Interviewer: The target is the cupin type-2 domain-containing protein from Alkalibacter saccharofermentans DSM 14828.

Target sequence: MDRIIHTNEEDASWVHRNAHPKYDYFRRNLIPSGEAKQCMCAIYRIQPKKSNYPYHYHLKNEESFYIVSGEGLLRTPEGERKVVAGDYVFFPAGETGAHQLVNASETEILVYLDFDTDNNPEVCFYPDSGKIGVYGEMVRQLYKTSDQVEYYEGE

Starting binder sequence: GVEIPYKVNLATITGSQQIDLALAVVKELSKRGGTNLSVMKIDKKGNQLIIYARDKNTGEVYRIVVTPKSENSVFADKEKIEESEIDFDDQ

Here is the predicted structure of the unmutated complex.
Amino acid sequence: MDRIIHTNEEDASWVHRNAHPKYDYFRRNLIPSGEAKQCMCAIYRIQPKKSNYPYHYHLKNEESFYIVSGEGLLRTPEGERKVVAGDYVFFPAGETGAHQLVNASETEILVYLDFDTDNNPEVCFYPDSGKIGVYGEMVRQLYKTSDQVEYYEGE
Amino acid sequence: GVEIPYKVNLATITGSQQIDLALAVVKELSKRGGTNLSVMKIDKKGNQLIIYARDKNTGEVYRIVVTPKSENSVFADKEKIEESEIDFDDQ
Repeated sequence: MDRIIHTNEEDASWVHRNAHPKYDYFRRNLIPSGEAKQCMCAIYRIQPKKSNYPYHYHLKNEESFYIVSGEGLLRTPEGERKVVAGDYVFFPAGETGAHQLVNASETEILVYLDFDTDNNPEVCFYPDSGKIGVYGEMVRQLYKTSDQVEYYEGE
Repeated sequence: GVEIPYKVNLATITGSQQIDLALAVVKELSKRGGTNLSVMKIDKKGNQLIIYARDKNTGEVYRIVVTPKSENSVFADKEKIEESEIDFDDQ
């Protein structure tokens, strides 16, 4: 429950996500899910030429990256920039914090520490694909933004 | 179970070595069994590595317990499970 969490990363589990050709990464949570009330912290390893998440932004969560090793291409509304080990990047909530990180290396793994505030429920927007995601305890749903309906439709 | 040649010390294995071992184990089991296993999750529990994998051909999910056999080999024991048995520690 409420406690100091002292984790060596070598003891945390790896979860591997690679269901789509463009995305291939391992994640390990430094704070186990549900053990902190207002934040999340994980380590990501992104495979060569891959990404972990589509270009997106959060409605409420603030997020930061610390690049541990490797090099990446970071896309934001301001354009695309190279990120390298030692870089820290903060992403505000809202459209200005939209981002996607890509490992452009043919051979090297990109490793970064991810820290987020944890608003529950949360809403994410995916501008490239025109989707909205709603994420909460009992809801994990993705919708096309083009499917907006009037309040009373179907009532 | 299946003996797989692989030089590792499971007691001191690093996170990077855990990934390497897991990928090697599923590759070998796939070759021997005619399957196409993809790693879903890796847990280290004491002197064991627990690998969860999906056969991409069938969608079937397996738990693979890896234990030391010798300084140059590990023993892998594969069991079919339901995906709902896996805790992905997702947000």

Designer: Every structure and outcome here is computed, with effects drawn from comparing predicted interfaces rather than from measurement.

Interviewer: Tell me whether the binder mutations Ile19→Leu, Ile42→Arg and Asp43→Lys together affect binding.

Designer: They seem to: predicted binding weakens sharply, so the starting design remains the incumbent. Ile19, in the binder's first helix, lies against target Trp14 and Phe26. In its second strand, Ile42 pairs backbones with that tryptophan and touches its side chain, while Asp43 hydrogen-bonds to target Ser13. The variant has no reliable placement. Arginine may suit the aromatic patch poorly, but no mutation is isolated.

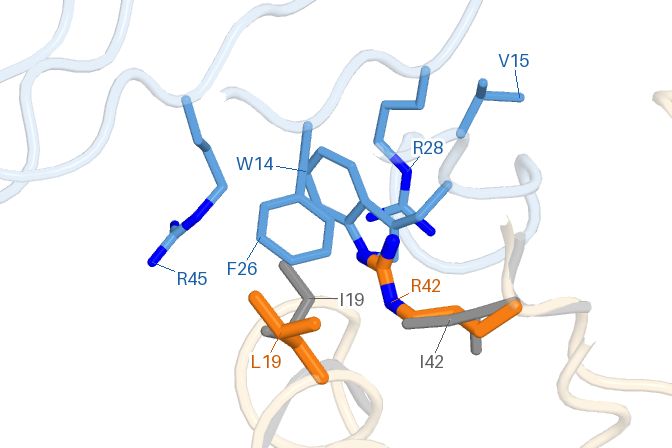
Ile19→Leu and Ile42→Arg are overlaid on the earlier pose near target Trp14 and Phe26, with old side chains gray, new ones orange and target residues blue. The close-ups each come from a single predicted structure, whose polar contacts are dashed; the text follows the consensus of the predictions, so the two can differ.

Interviewer: Does the binder hold the target better with Gly15→Lys?

Designer: No, it is predicted to do far worse, and the incumbent stays. Gly15, in the first helix, makes backbone hydrogen bonds to target Glu10 and Trp14. With lysine, the model finds no convincing complex. Glycine probably allows a close approach that a long side chain disturbs.

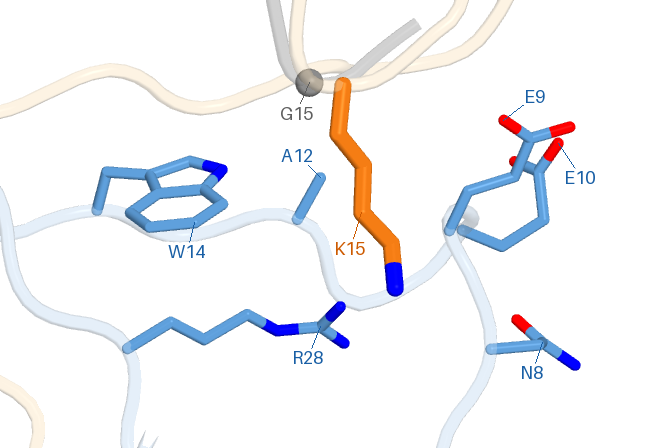
Gly15→Lys is shown near target Glu9, Glu10 and Trp14.

Interviewer: I'm curious whether Ser16→Asp leaves the target bound more firmly than the incumbent does.

Designer: Yes, more firmly in the prediction, and it becomes the incumbent. Ser16, on the same helix, only grazes target Arg45, whereas aspartate forms a salt bridge with it. That charge pairing plausibly outweighs the loss of packing between binder Asp89 and target Asn29.

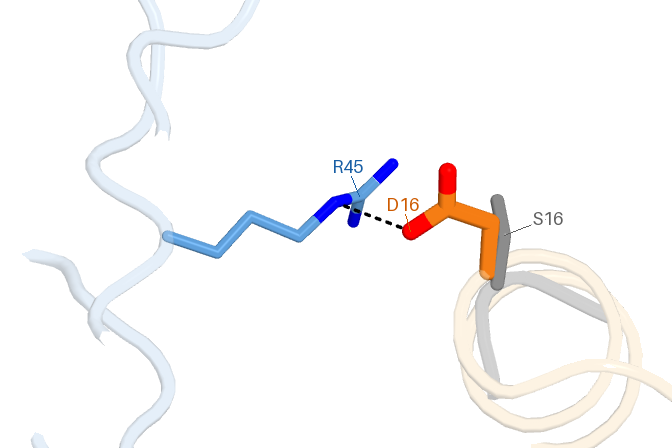
Ser16→Asp is shown with target Arg45.

Interviewer: Is the variant with Ile42→Leu, Gln48→Leu and Lys80→Glu an upgrade or a downgrade?

Designer: A predicted upgrade, and all three carry forward. Leu42 keeps the backbone pairing and packing with target Trp14 and also reaches Phe26. Binder Gly15 and Gln18 shift their hydrogen bonds from target Glu10 to Glu9, and Gly15 loses its bond to Trp14. Strand positions 48 and 80 make no consistent contact before or after. Leucine's fuller coverage of the aromatic patch is a plausible cause, but the credit belongs to the set.

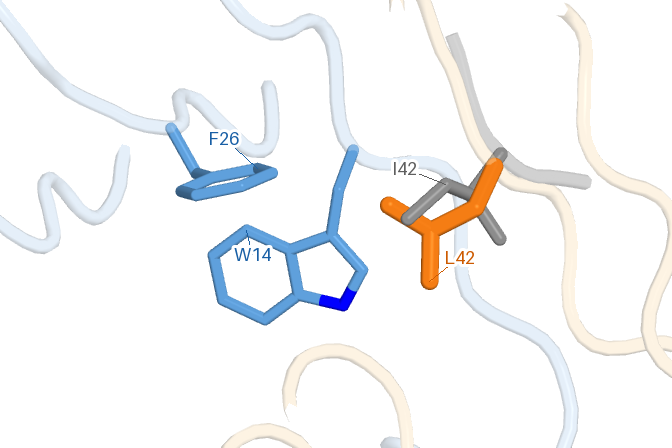
Ile42→Leu is shown with target Trp14 and Phe26.

Interviewer: Does combining Leu23→Tyr, Val39→Thr and Lys45→Asn enhance affinity over the incumbent?

Designer: No, predicted affinity is greatly diminished, and the set is dropped. On the helix, Tyr23 rests against target Phe26, which leucine only brushed. On the second strand, Thr39 keeps valine's backbone bond to target His16, while Asn45 loses lysine's faint contact with target Glu10 and Asp11. Binder Gly15 switches back to target Glu10, and Gln18 and Lys44 lose their bonds to the backbone of that target loop. Loosening there may cost more than tyrosine adds.

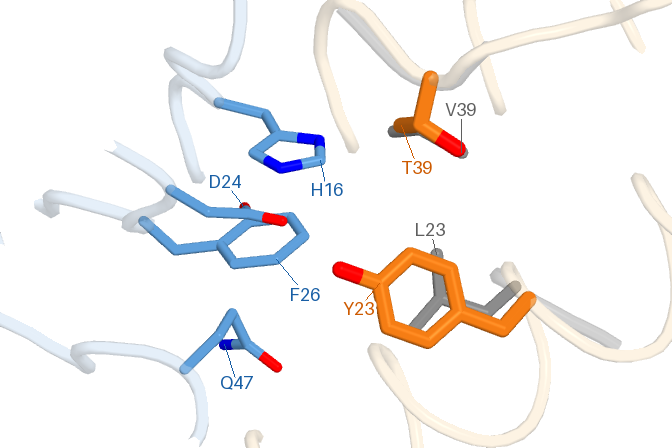
Val39→Thr and Leu23→Tyr are shown near target His16 and Phe26.

Interviewer: Tell me whether Gly15→Asn, Asp43→Tyr and Asp90→Trp affect binding.

Designer: They seem to: modelled binding weakens greatly, and the incumbent stands. Gly15 bonds to target Glu9, Asp43 to target Ser13, and Asp90, in the binder's tail, forms salt bridges with target Arg17 and Arg27. The variant cannot be placed with confidence. Tryptophan cannot supply those salt bridges, though any of the mutations could be responsible.

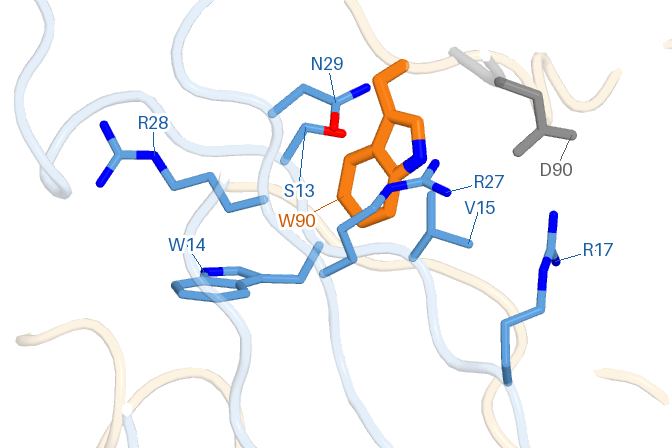
Asp90→Trp is overlaid on the earlier pose near target Arg17 and Arg27.

Interviewer: Does the binder bind better with Asp89→Tyr, Asp90→Glu and Gln91→Ile?

Designer: No, the prediction is much worse, so none is kept. In the incumbent's tail, Asp89 hydrogen-bonds to target Arg27, Asn29 and Ser33, Asp90 pairs with the arginines, and Gln91 bonds to target Ile31's backbone while touching Ser33 and Met40. No dependable pose emerges for the variant. Glutamate preserves the charge, so I suspect either its extra length or the loss of its small or polar neighbours.

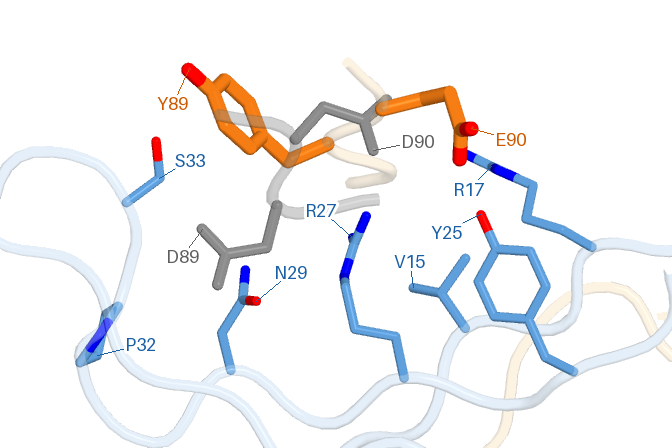
Asp89→Tyr and Asp90→Glu are overlaid on the earlier pose near target Arg17, Arg27, Asn29 and Ser33.

Interviewer: I'm curious whether Gly15→Asp, Leu42→Val and Lys44→Arg leave the target bound more firmly.

Designer: No, far less firmly by prediction, and the incumbent holds. Besides the contacts of Gly15 and Leu42, this puts Lys44 at stake: it sits in the second strand, bonds to target Glu10's backbone and pairs backbones with target Ala12. The variant's position is uncertain. Valine may be too short to reach target Phe26, but losing the glycine could be enough.

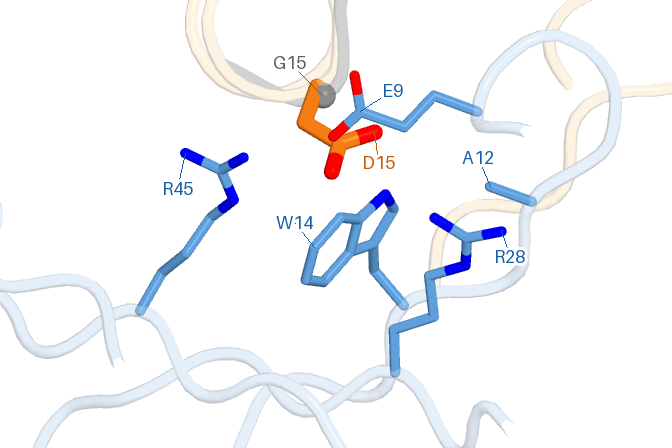
Gly15→Asp is overlaid on the earlier pose near target Glu9, Trp14 and Arg28.

Interviewer: Are Lys41→Ser, Leu42→Phe and Lys44→Asn an upgrade or a downgrade?

Designer: A large predicted downgrade, so they are discarded. These second-strand residues lie against the target, Lys41 on Val15, Leu42 on Trp14 and Phe26, and Lys44 on Glu10. The model gives no trustworthy arrangement afterwards. Shortening the lysines may remove useful packing, and phenylalanine may crowd the aromatic patch; those effects cannot be separated.

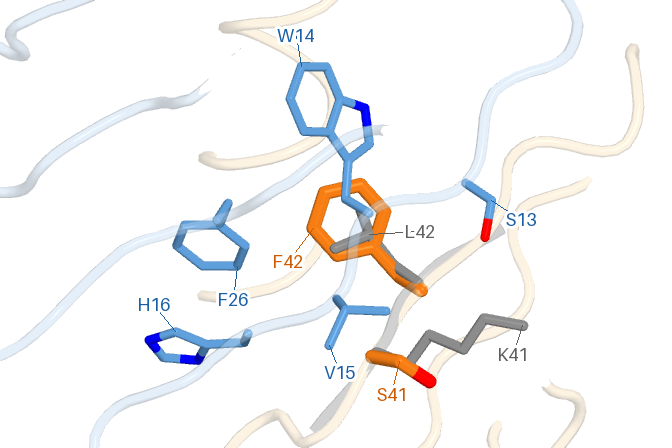
Leu42→Phe and Lys41→Ser are overlaid on the earlier pose near target Trp14, Val15 and Phe26.

Interviewer: Does Gly15→Ser show enhanced affinity over the incumbent?

Designer: No, computed affinity is much diminished, and glycine stays. Where glycine bonds to target Glu9, serine bonds to both Glu9 and Glu10 and touches Trp14. Binder Gln91 also gains a bond to target Arg140. However, binder Lys44 and Gly46 lose their hydrogen bonds to target Glu10 and Asp11. Even a small side chain seems to unsettle the fit around this loop.

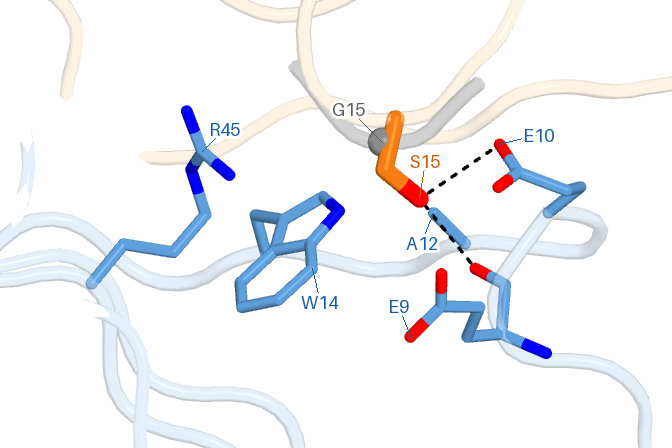
Gly15→Ser is shown near target Glu9, Glu10 and Trp14.

Interviewer: Tell me whether Val26→Ala, Glu60→Asp and Lys78→Ala affect binding.

Designer: They seem to: predicted binding improves, and this is the new incumbent. Position 26 is in the binder's first helix, and 60 and 78 are in its fourth and fifth strands. None touches the target consistently, before or after, so the contacts don't explain the gain.

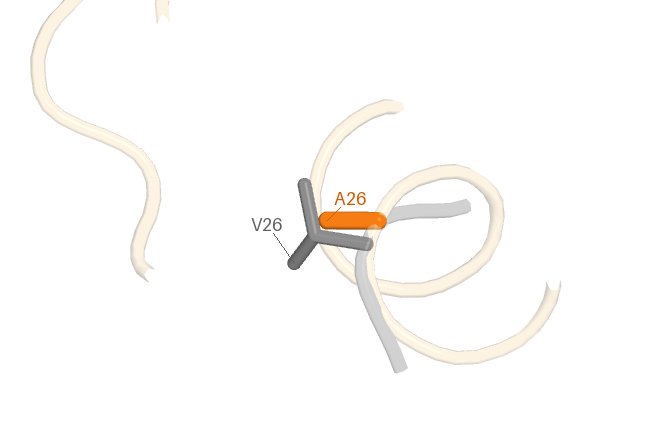
Val26→Ala is shown, with no target residue close enough to draw.

Interviewer: Does the binder bind better with Gly15→Asp alone?

Designer: No, it is expected to bind far worse, and the incumbent is unchanged. Gly15 now only skims target Glu9, Trp14 and Arg45. Aspartate presses against Glu9 and Trp14 and gains a salt bridge with target Arg28, but its charge sits close to Glu9's, and binder Gln18 loses a hydrogen bond to Trp14. Repulsion may contribute, but since lysine and serine also fare badly, limited room is the likelier common cause.

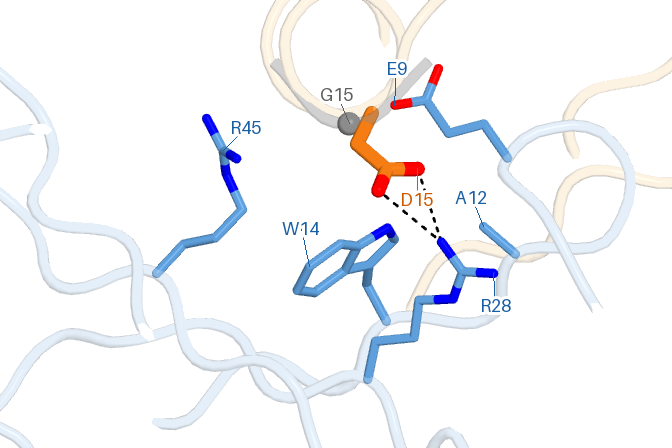
Gly15→Asp is shown near target Glu9, Trp14 and Arg28.

Interviewer: I'm curious whether Phe88→Trp leaves the target bound more firmly.

Designer: No, less firmly in the model, so phenylalanine stays. In the tail, Phe88 lies against target Val15 and Arg17, with a backbone bond to Arg27. Tryptophan keeps only the Val15 contact, and binder Asp89 loses its backbone bonds to target Arg27 and Asn29. Binder Lys41 trades target Val15 for Ser13, while binder Gln91 now touches Val15. The larger ring apparently displaces the tail.

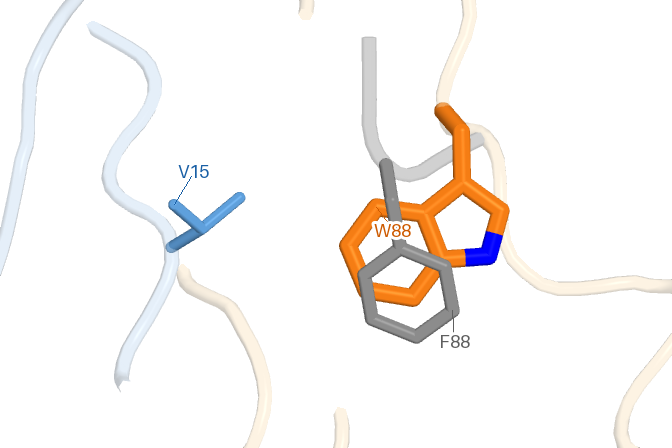
Phe88→Trp is shown with target Val15, with the old binder overlaid on the new pose.

Interviewer: Is the variant with Ala11→Phe, Leu42→Asn and Asp89→Ala an upgrade or a downgrade?

Designer: A steep downgrade in the prediction, and it is set aside. Ala11, in a binder loop, only grazes target Glu10, but Leu42 covers the aromatic patch and Asp89's side chain bonds to target Asn29 and Ser33. The variant has no credible docking position. Asparagine is less hydrophobic than leucine and alanine's side chain cannot hydrogen-bond, so either could matter, as could the bulkier residue at 11.

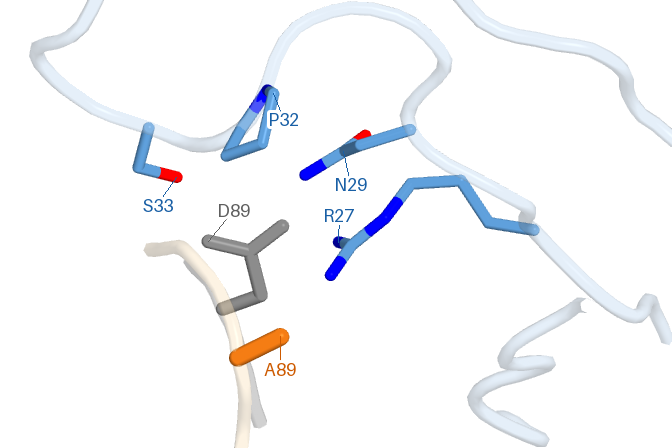
Asp89→Ala is overlaid on the earlier pose near target Arg27, Asn29 and Ser33.

Interviewer: Do Thr12→Arg, Lys41→Tyr and Leu42→Asn enhance affinity?

Designer: No, predicted affinity falls a long way, and the incumbent remains. Loop residue Thr12 brushes target Glu10, Lys41 rests on target Val15, and Leu42 on target Trp14 and Phe26. Again the model cannot settle on a complex. A polar residue at 42 is a recurring suspect, though never tested alone.

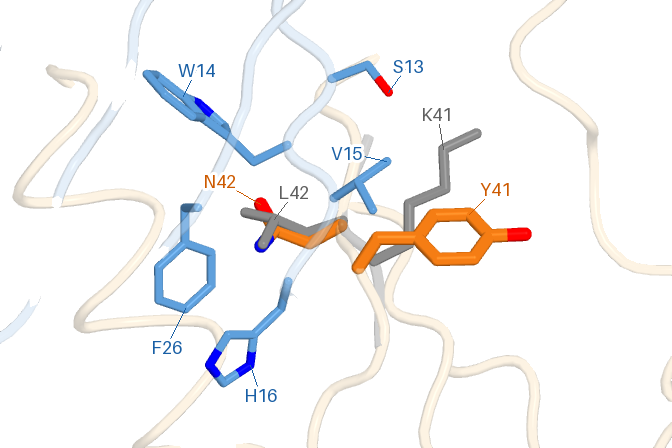
Leu42→Asn and Lys41→Tyr are overlaid on the earlier pose near target Trp14, Val15 and Phe26.

Interviewer: Which design comes out best overall?

Designer: The one carrying Ser16→Asp, Val26→Ala, Ile42→Leu, Gln48→Leu, Glu60→Asp, Lys78→Ala and Lys80→Glu. It is predicted to bind far better than the start, with a confidently modelled interface.

Its sequence is: GVEIPYKVNLATITGDQQIDLALAVAKELSKRGGTNLSVMKLDKKGNLLIIYARDKNTGDVYRIVVTPKSENSVFADAEEIEESEIDFDDQ

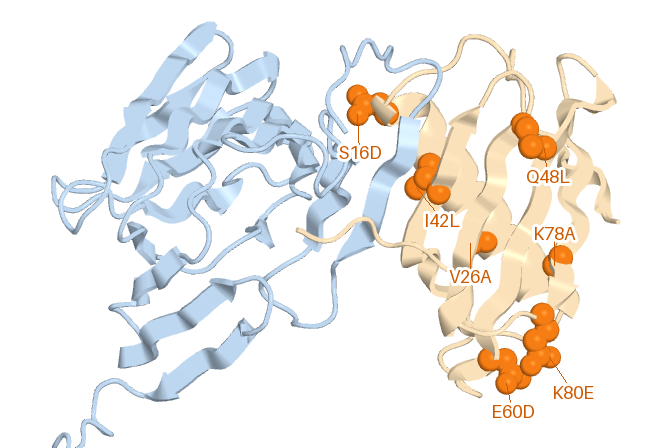
The whole final complex is shown with the target pale blue, the binder pale orange and side chains that differ from the start as orange spheres.

Interviewer: What does this target want from a binder?

Designer: The predictions favor a strand, binder residues 39 to 44, that pairs backbones with target Ala12, Trp14 and His16. Along it, Lys41 covers target Val15, Asp43 bonds to Ser13 and Lys44 meets Glu10. Medium-sized aliphatic side chains, binder Ile19 and Leu42, cover target Trp14 and Phe26. The helix does best with glycine at 15 and aspartate at 16, facing target Arg45.

In the tail, they favor Phe88 against target Val15 and Arg17, Asp89 bonding to Asn29 and Ser33, Asp90 pairing with Arg17 and Arg27, and Gln91 beside Ser33 and Met40.

Single mutations argue against a side chain at binder position 15 or a larger ring at 88. Combined mutations suggest, less certainly, avoiding polar or charged residues at 42 and keeping the tail's aspartates. An added contact is not favored when the surrounding hydrogen bonds are lost with it.